Side-chain swaps in a minibinder against 5-formyltetrahydrofolate cyclo-ligase

The target is 5-formyltetrahydrofolate cyclo-ligase from Planctomycetota.

Target sequence: MLYVPIRGEIDPITLASWAISADWDLCIGWGSSRSAVLQPVGVQPEFIAGGTWHRDQCEPDAWDMPVPRAHAPVRTASLTAVIVPGLAFDRRGQRLGRGAGVYDRFLSTLAPHTLRIGVIPDAQLVDALPTEPHDVPMHFVVTEKQVIATASLAP

Starting binder: MTLFELVEYVFEAETEEEALKRLEKLREKMIEELGKEKAERIAKKARKTIKDMFKVKDEALSKGEEGEINFNILRSVPIAPILYLIHN

Computed backbone of the complex, before any changes:
Amino acid sequence: MLYVPIRGEIDPITLASWAISADWDLCIGWGSSRSAVLQPVGVQPEFIAGGTWHRDQCEPDAWDMPVPRAHAPVRTASLTAVIVPGLAFDRRGQRLGRGAGVYDRFLSTLAPHTLRIGVIPDAQLVDALPTEPHDVPMHFVVTEKQVIATASLAP
Amino acid sequence: MTLFELVEYVFEAETEEEALKRLEKLREKMIEELGKEKAERIAKKARKTIKDMFKVKDEALSKGEEGEINFNILRSVPIAPILYLIHN
Repeated sequence: MLYVPIRGEIDPITLASWAISADWDLCIGWGSSRSAVLQPVGVQPEFIAGGTWHRDQCEPDAWDMPVPRAHAPVRTASLTAVIVPGLAFDRRGQRLGRGAGVYDRFLSTLAPHTLRIGVIPDAQLVDALPTEPHDVPMHFVVTEKQVIATASLAP
Repeated sequence: MTLFELVEYVFEAETEEEALKRLEKLREKMIEELGKEKAERIAKKARKTIKDMFKVKDEALSKGEEGEINFNILRSVPIAPILYLIHN
């Protein structure tokens, strides 16, 4: 599952293009209401045709996130990986989000085998973040300089 | 090295050639632990994934820091599906 990037988020468009070329399903997170957990929705390859987000095909969801109008529900349990934006990550896979808990609730619904991959510029990687009992750590924290496998990846 | 550690080792490679060399070590370990038939099926999927991944490396890296991040995501994604196949 990817996201259409907003305000300063890392743009995963190259990964989206690769996923289509490798015959992977492209999914976007959709908030149908502010009380609903994010739903993964499948989108057509044409949405990223020419290596760009066709934002004119999107409408804002309940969280003002751009989501393609043409989408179909996907079972959360079928997700291979979720790419997670954030304001900061630490080397243990803890995440500082924008607030509202949108990703926090969604991440708790993932199957055990679904990868949680945090993405951030290396300059925004921090030494430590506070932990809460309900926090779901990332399996990987990825920057332009490194791929950090966290303790959550190990069996 | 465990099978888990060998899968990580394969996808940490910086070149296709090195990844395919490391995959040979993983394949041999999988034959020993999982049997030849299952090991060859998993190795075939891993080989295709490695080749597809490195086809886009130069283009990804040409896009600066975001392209480097996208390639580093791409290197991490295959690890869980391969581990799932090993376990099941």

Every structure here is a computer model, and every effect on binding is predicted from such models rather than measured.

1. The predicted binding call for V77->Y is a loss. In the starting design, V77 sits on the binder's fourth helix and rests against target W24. The mutant has no reliable docked arrangement, so its contacts cannot be read. Tyrosine may simply be too long and bulky for the space that a compact valine fills. V77 stays.

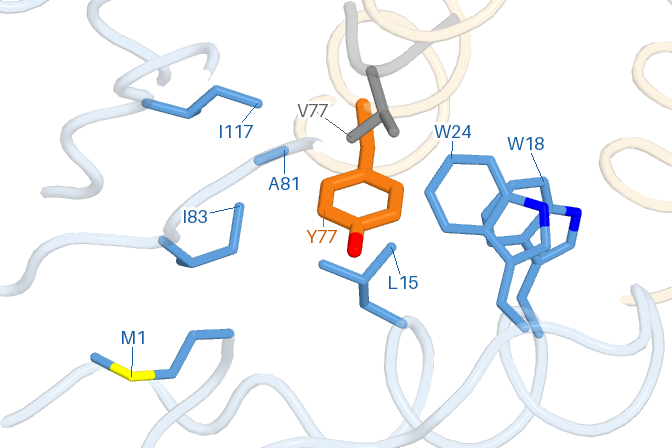
V77->Y, with the old side chain in gray, the new one in orange and target residues, including L15, W18 and W24, in blue. Throughout, dashed lines are the polar contacts of just the one model drawn; the text counts only contacts that most of the models share.

2. For E68->D, the model expects binding to hold about level. Binder E68, also on the fourth helix, lies against target E144, whereas the shorter aspartate only grazes it. Both residues carry the same negative charge as E144, and loosening a contact between like charges probably costs little. The starting design remains the best so far.

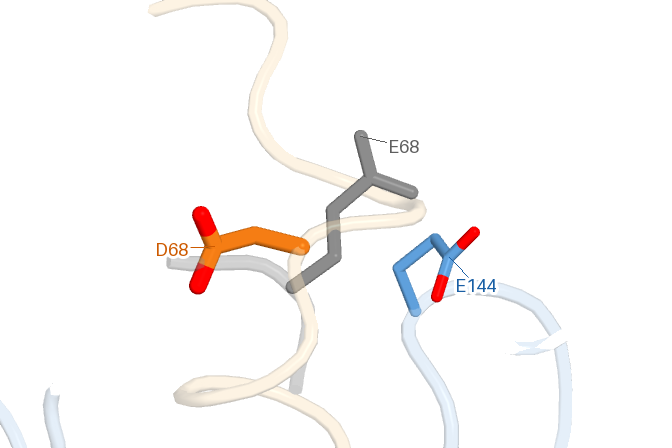
E68->D beside target E144.

3. The binder with I73->S is predicted to fall far short of the best design so far. Binder I73, one turn further along the helix, nestles against target L15, V119 and V142, all hydrophobic. The model cannot place the mutant with confidence. A small, polar serine would leave this greasy patch poorly covered, which likely explains the drop. The swap is discarded.

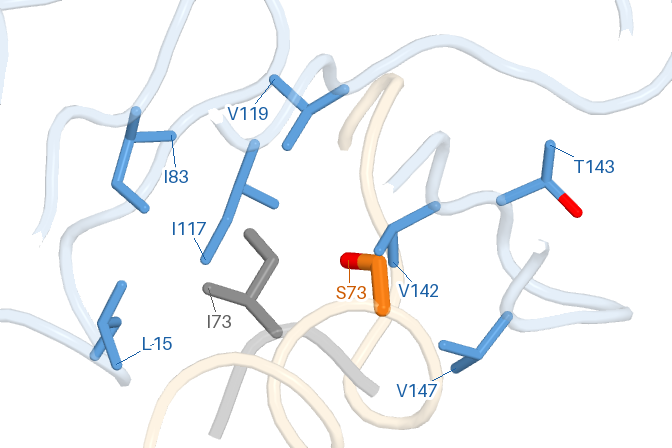
I73->S, with the mutant laid onto the earlier design's pose, near target L15, V119 and V142.

4. For F4->M, I73->R and L74->E together, the computed call is a large loss. Before the swaps, F4 on the binder's first helix touches target L153, I73 covers its hydrophobic patch, and L74 leans on target L15 and W18. No dependable complex emerges for the mutant. Charged groups are costly to bury among nonpolar side chains, so the arginine and glutamate are plausible culprits, but the three effects cannot be separated. None is kept.

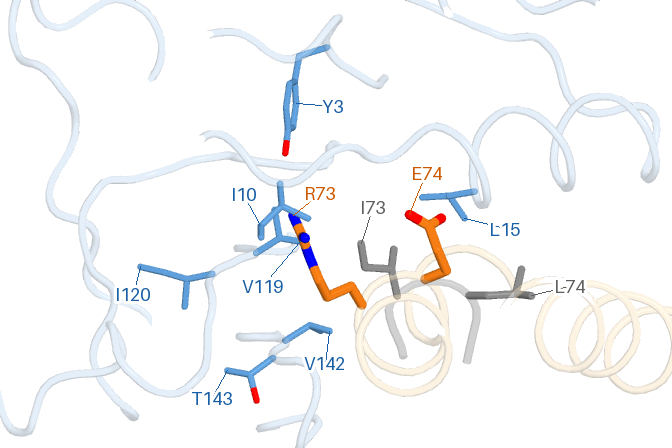
I73->R and L74->E, laid onto the earlier design's pose, near target I10, L15, V119 and V142.

5. For E68->R, the model expects little change in binding. Arginine lies against target E144 as the glutamate did, while binder Y84 loses touch with target H113. Reversing the charge next to an acidic residue looks attractive on paper, yet no salt bridge appears. Taken with the aspartate mutant, this suggests that position 68 contributes little. E68 stays.

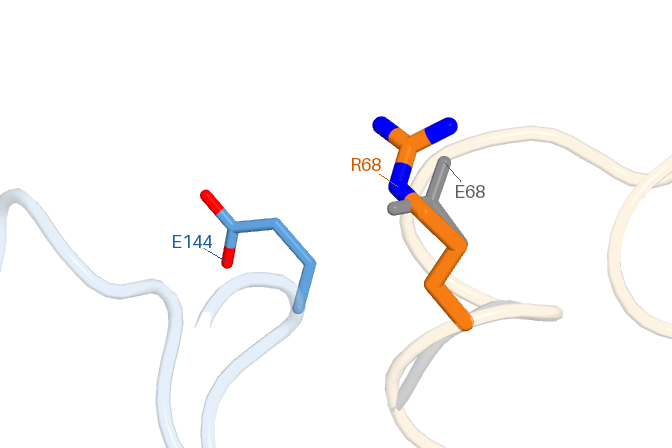
E68->R beside target E144.

6. The binder with L74->R is predicted to underperform the best design so far. Leucine gives target L15 and W18 a nonpolar partner, and with arginine in its place the docking becomes uncertain. Because this swap is made alone, the loss belongs to position 74, which appears to prefer a hydrophobic side chain to a charged one. L74 is retained.

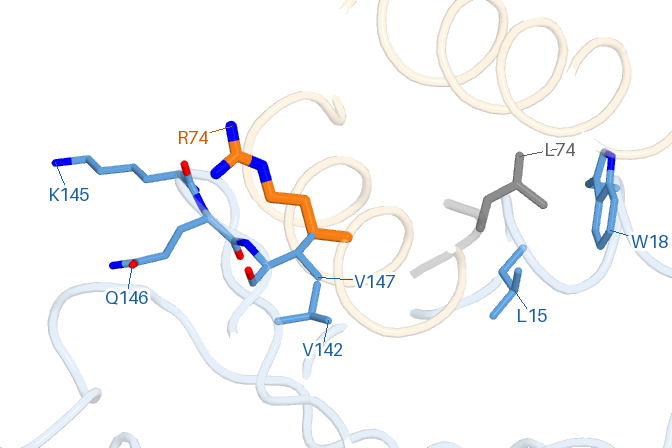
L74->R, laid onto the earlier design's pose, with target residues including L15 and W18.

7. The modelled call for V56->A, N70->Y and L74->E is a large loss. V56, on the binder's third helix, originally touches target W18. Binder N70 hydrogen-bonds to the backbone of target D11 and L15 and sits against P12 and T14. The mutant finds no convincing fit. Alanine offers less surface, tyrosine lacks asparagine's amide, and glutamate again puts charge at position 74, so any of them could contribute. All three are dropped.

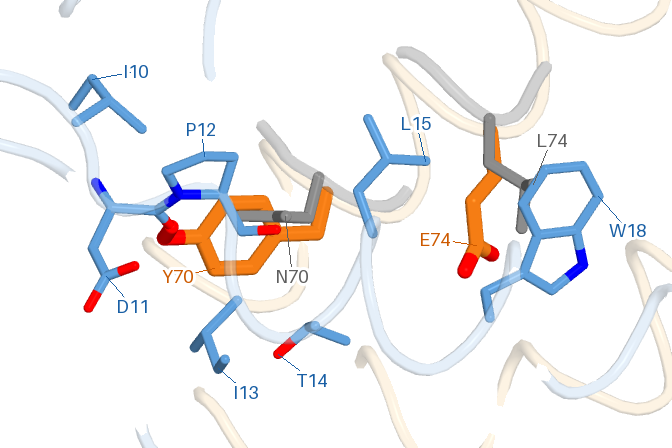
N70->Y and L74->E near target D11, P12, T14, L15 and W18.

8. For P81->Y, the model expects binding to rise sharply. Proline on the binder's fourth helix touches target T80, whereas tyrosine settles against target W24. The interface shifts elsewhere too: binder D52 now hydrogen-bonds to target S21, binder V56 reaches target T14, and binder L74 lets go of target L15. An aromatic ring suits a tryptophan neighbor, and removing proline restores a backbone NH that may steady the helix. This mutant becomes the best design so far.

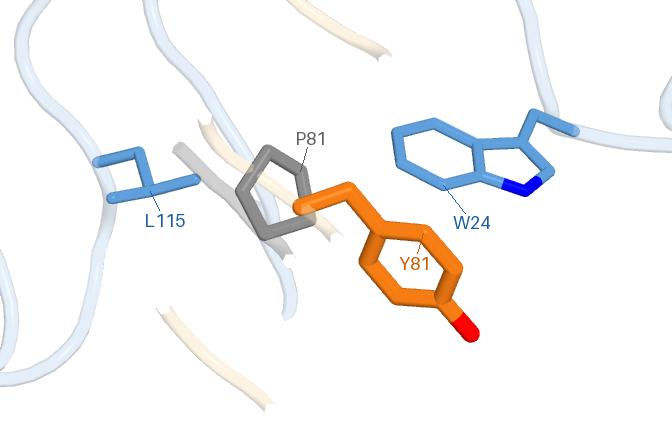
P81->Y, with the old binder laid onto the new pose, beside target W24 and L115.

9. The binder with D52->S, I73->E and A80->I is predicted to do far worse than the best design so far. In that design, binder D52 meets target S21 and A22, binder I73 meets target I10 and L15, and binder A80 tucks against target I117 and F140. The mutant's placement is too uncertain to yield contacts. An acid at position 73 would fit the earlier trouble with polar residues there, though either other swap could also hurt. The set is discarded.

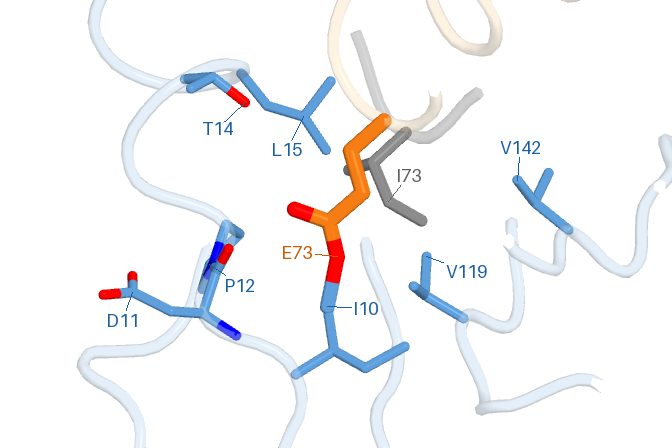
I73->E among target residues including I10, L15, V119 and V142.

10. The predicted call for F4->K, N72->R and A80->V is a large loss. Binder F4 gives up its contact with target A149, and the lysine hydrogen-bonds to the backbone of target V147 instead. Arginine at binder position 72 still touches target E144 but loses asparagine's hydrogen bond to its backbone. Valine keeps alanine's partners, target I117 and F140.

Elsewhere, binder L74 regains target L15, but binder I73, V77 and Y84 part from target L15, I117 and H113, respectively. The long helix may be seated less well, though no single swap can be blamed. None is carried forward.

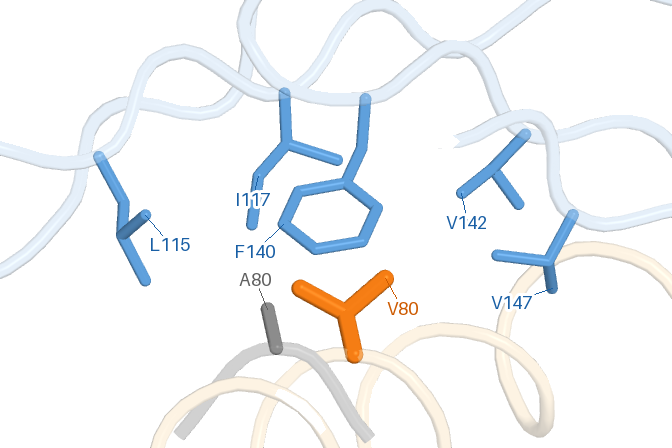
A80->V near target L115, I117 and F140.

11. For D52->A, I73->F and Y84->F, the model expects binding to rise. Alanine loses the hydrogen bond to target S21 but stays against S21 and A22. Binder F73 keeps target I10 and trades L15 for V119 and V142. Binder F84 holds on to target H113 and L115 and also reaches H139, F140 and L153.

On the binder's third helix, K48 gains a salt bridge with target D23, and T49 a backbone hydrogen bond to target W18. Binder Y81 adds target L115, while binder V77 leaves target W18. Better coverage of nonpolar surface is a reasonable explanation, but the credit belongs to the group. All three swaps join Y81 in the best design so far.

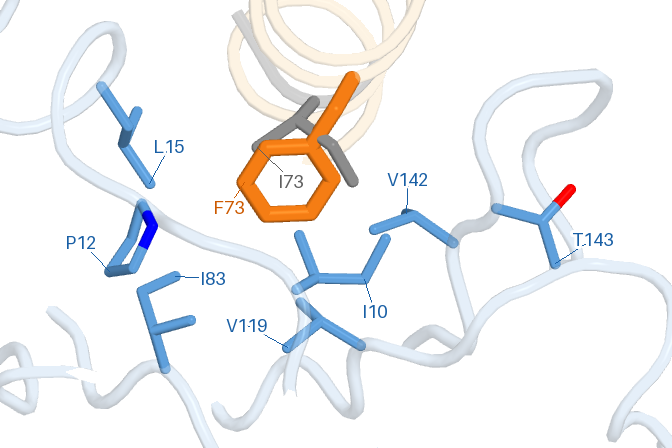
I73->F among target residues including I10, P12, V119 and V142.

12. The binder with P78->L is predicted to outbind the best design so far by a wide margin. Both proline and leucine rest on target W18 from the binder's fourth helix. Around them, binder A52 gains W18 too, binder K48 hydrogen-bonds to the backbone of target A22, and binder F4 reaches target V147. Leucine may fit the tryptophan's ring more snugly, and it favors a regular helix where proline tends to kink one. L78 is carried forward.

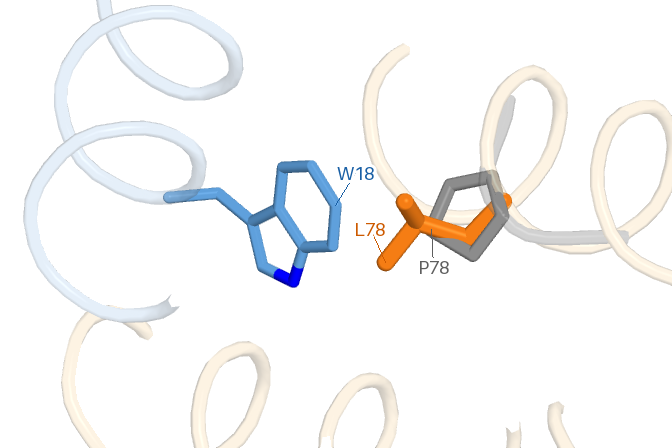
P78->L beside target W18.

13. The computed call for M53->I, L74->N and A80->V is a large loss. Position 53, on the binder's third helix, only brushes target W18 with either side chain. Asparagine at 74 keeps target T14 but loses leucine's hold on L15 and W18. Valine at 80 adds target V147, while binder K48 loses its links to target A22 and D23. The loss of hydrophobic contact at 74 echoes the arginine mutant, although it is not isolated here. The swaps are dropped.

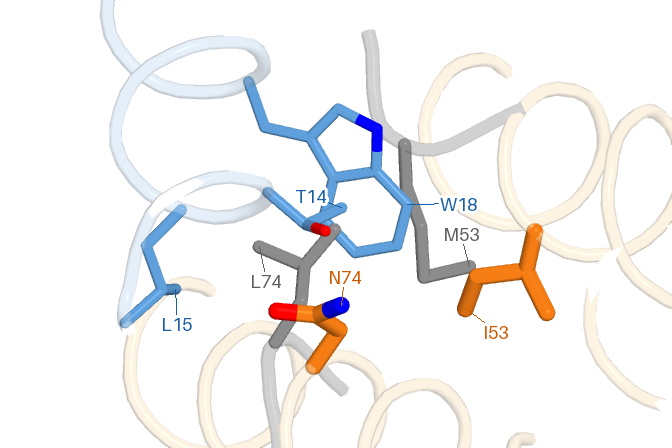
L74->N and M53->I near target T14, L15 and W18.

14. For F71->D, Y81->M and L83->F, the model expects binding to fall steeply. Position 71, on the binder's fourth helix, just skims target T14 before and after. Methionine at 81 keeps target W24 and L115 and adds W18, and phenylalanine at 83 keeps target F140 and adds L153. Binder F84 slips off target H113. These contacts do not explain so large a drop, and they show that more neighbors need not mean a better design. None of the swaps is kept.

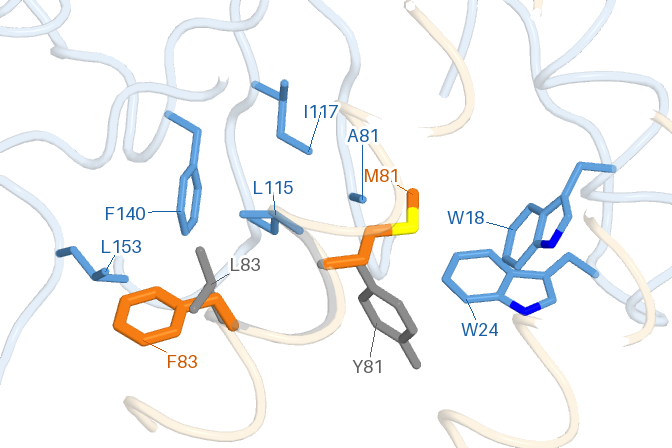
Y81->M and L83->F near target W18, W24, L115, F140 and L153.

15. The binder with F71->W is predicted to roughly match the best design so far. Tryptophan, like phenylalanine, hardly reaches target T14. Binder E59 gains a hydrogen bond to target S17 and binder A60 touches T14, with no clear benefit. Position 71 seems to lie at the rim, where a larger ring finds little to cover. F71 stays.

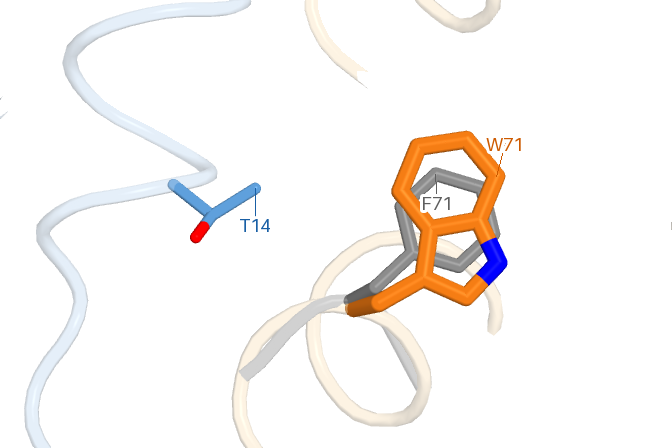
F71->W beside target T14.

16. The predicted call for M53->F, I69->R and L78->F is a large loss. Each new binder side chain keeps the old one's partner: F53 grazes target W18, R69 lies against target E144 without a salt bridge, and F78 rests on W18. Binder K48, however, loses its hydrogen bond to target A22 and its salt bridge with D23. Added bulk around W18 might nudge the third helix away, but the cause is unresolved. The set is discarded.

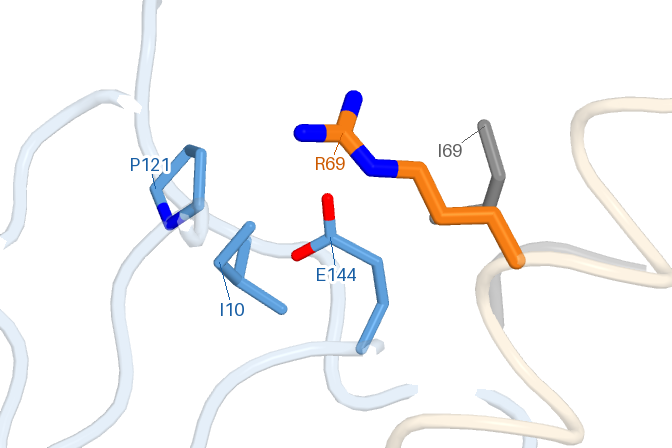
I69->R near target I10, P121 and E144.

17. For A80->L, the model expects binding to fall. Leucine keeps alanine's contacts with target I117 and F140 and adds V147, and binder K63 gains a hydrogen bond to the backbone of target G50. Against that, binder F4 leaves target V147, binder N72 leaves target E144, and the salt bridge from binder K48 to target D23 breaks. The larger side chain probably acts as a wedge, which would also fit the losses in mutants carrying valine or isoleucine here. A80 stays.

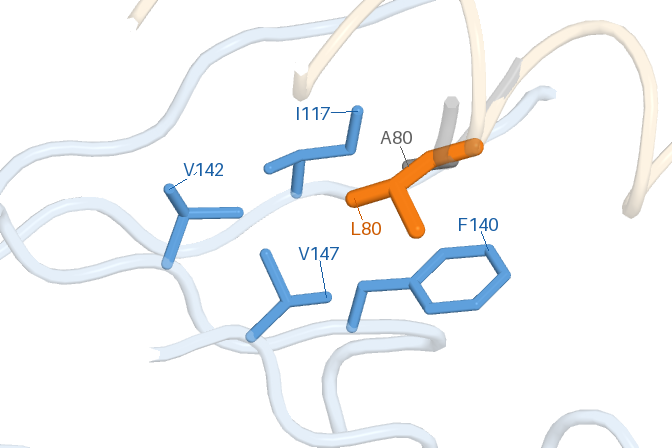
A80->L among target I117, F140, V142 and V147.

The best design overall comes from mutant 12 and carries D52->A, I73->F, P78->L, P81->Y and Y84->F. It has a confidently modelled interface and is predicted to bind far better than the starting design.

Final binder: MTLFELVEYVFEAETEEEALKRLEKLREKMIEELGKEKAERIAKKARKTIKAMFKVKDEALSKGEEGEINFNFLRSVLIAYILFLIHN

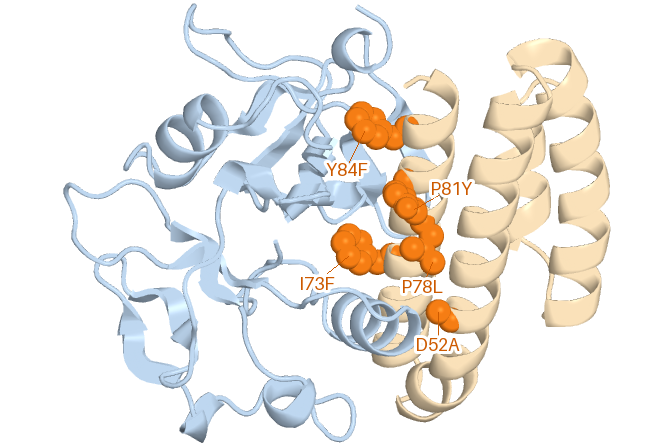
The whole final complex, with the target in pale blue, the binder in pale orange and the side chains that differ from the start as orange spheres.

Against this target, the predictions favor a largely hydrophobic face on the binder's fourth helix. Position 73 wants a sizable nonpolar side chain for target I10, V119 and V142, and position 74 a leucine for target L15 and W18. The clearest individual gains come from replacing prolines, with leucine at 78 against target W18 and tyrosine at 81 against target W24 and L115. Phenylalanine at 84 covers target L115, F140 and L153, while on the binder's third helix A52 sits close to target W18 and K48 pairs with target D23. The evidence for F73, F84 and A52 comes from a joint swap.

The predictions argue against polar or charged residues at binder positions 73 and 74, tyrosine in place of the compact V77, and anything larger than alanine at 80. Changing the charge at 68 or enlarging the ring at 71 offers no predicted advantage.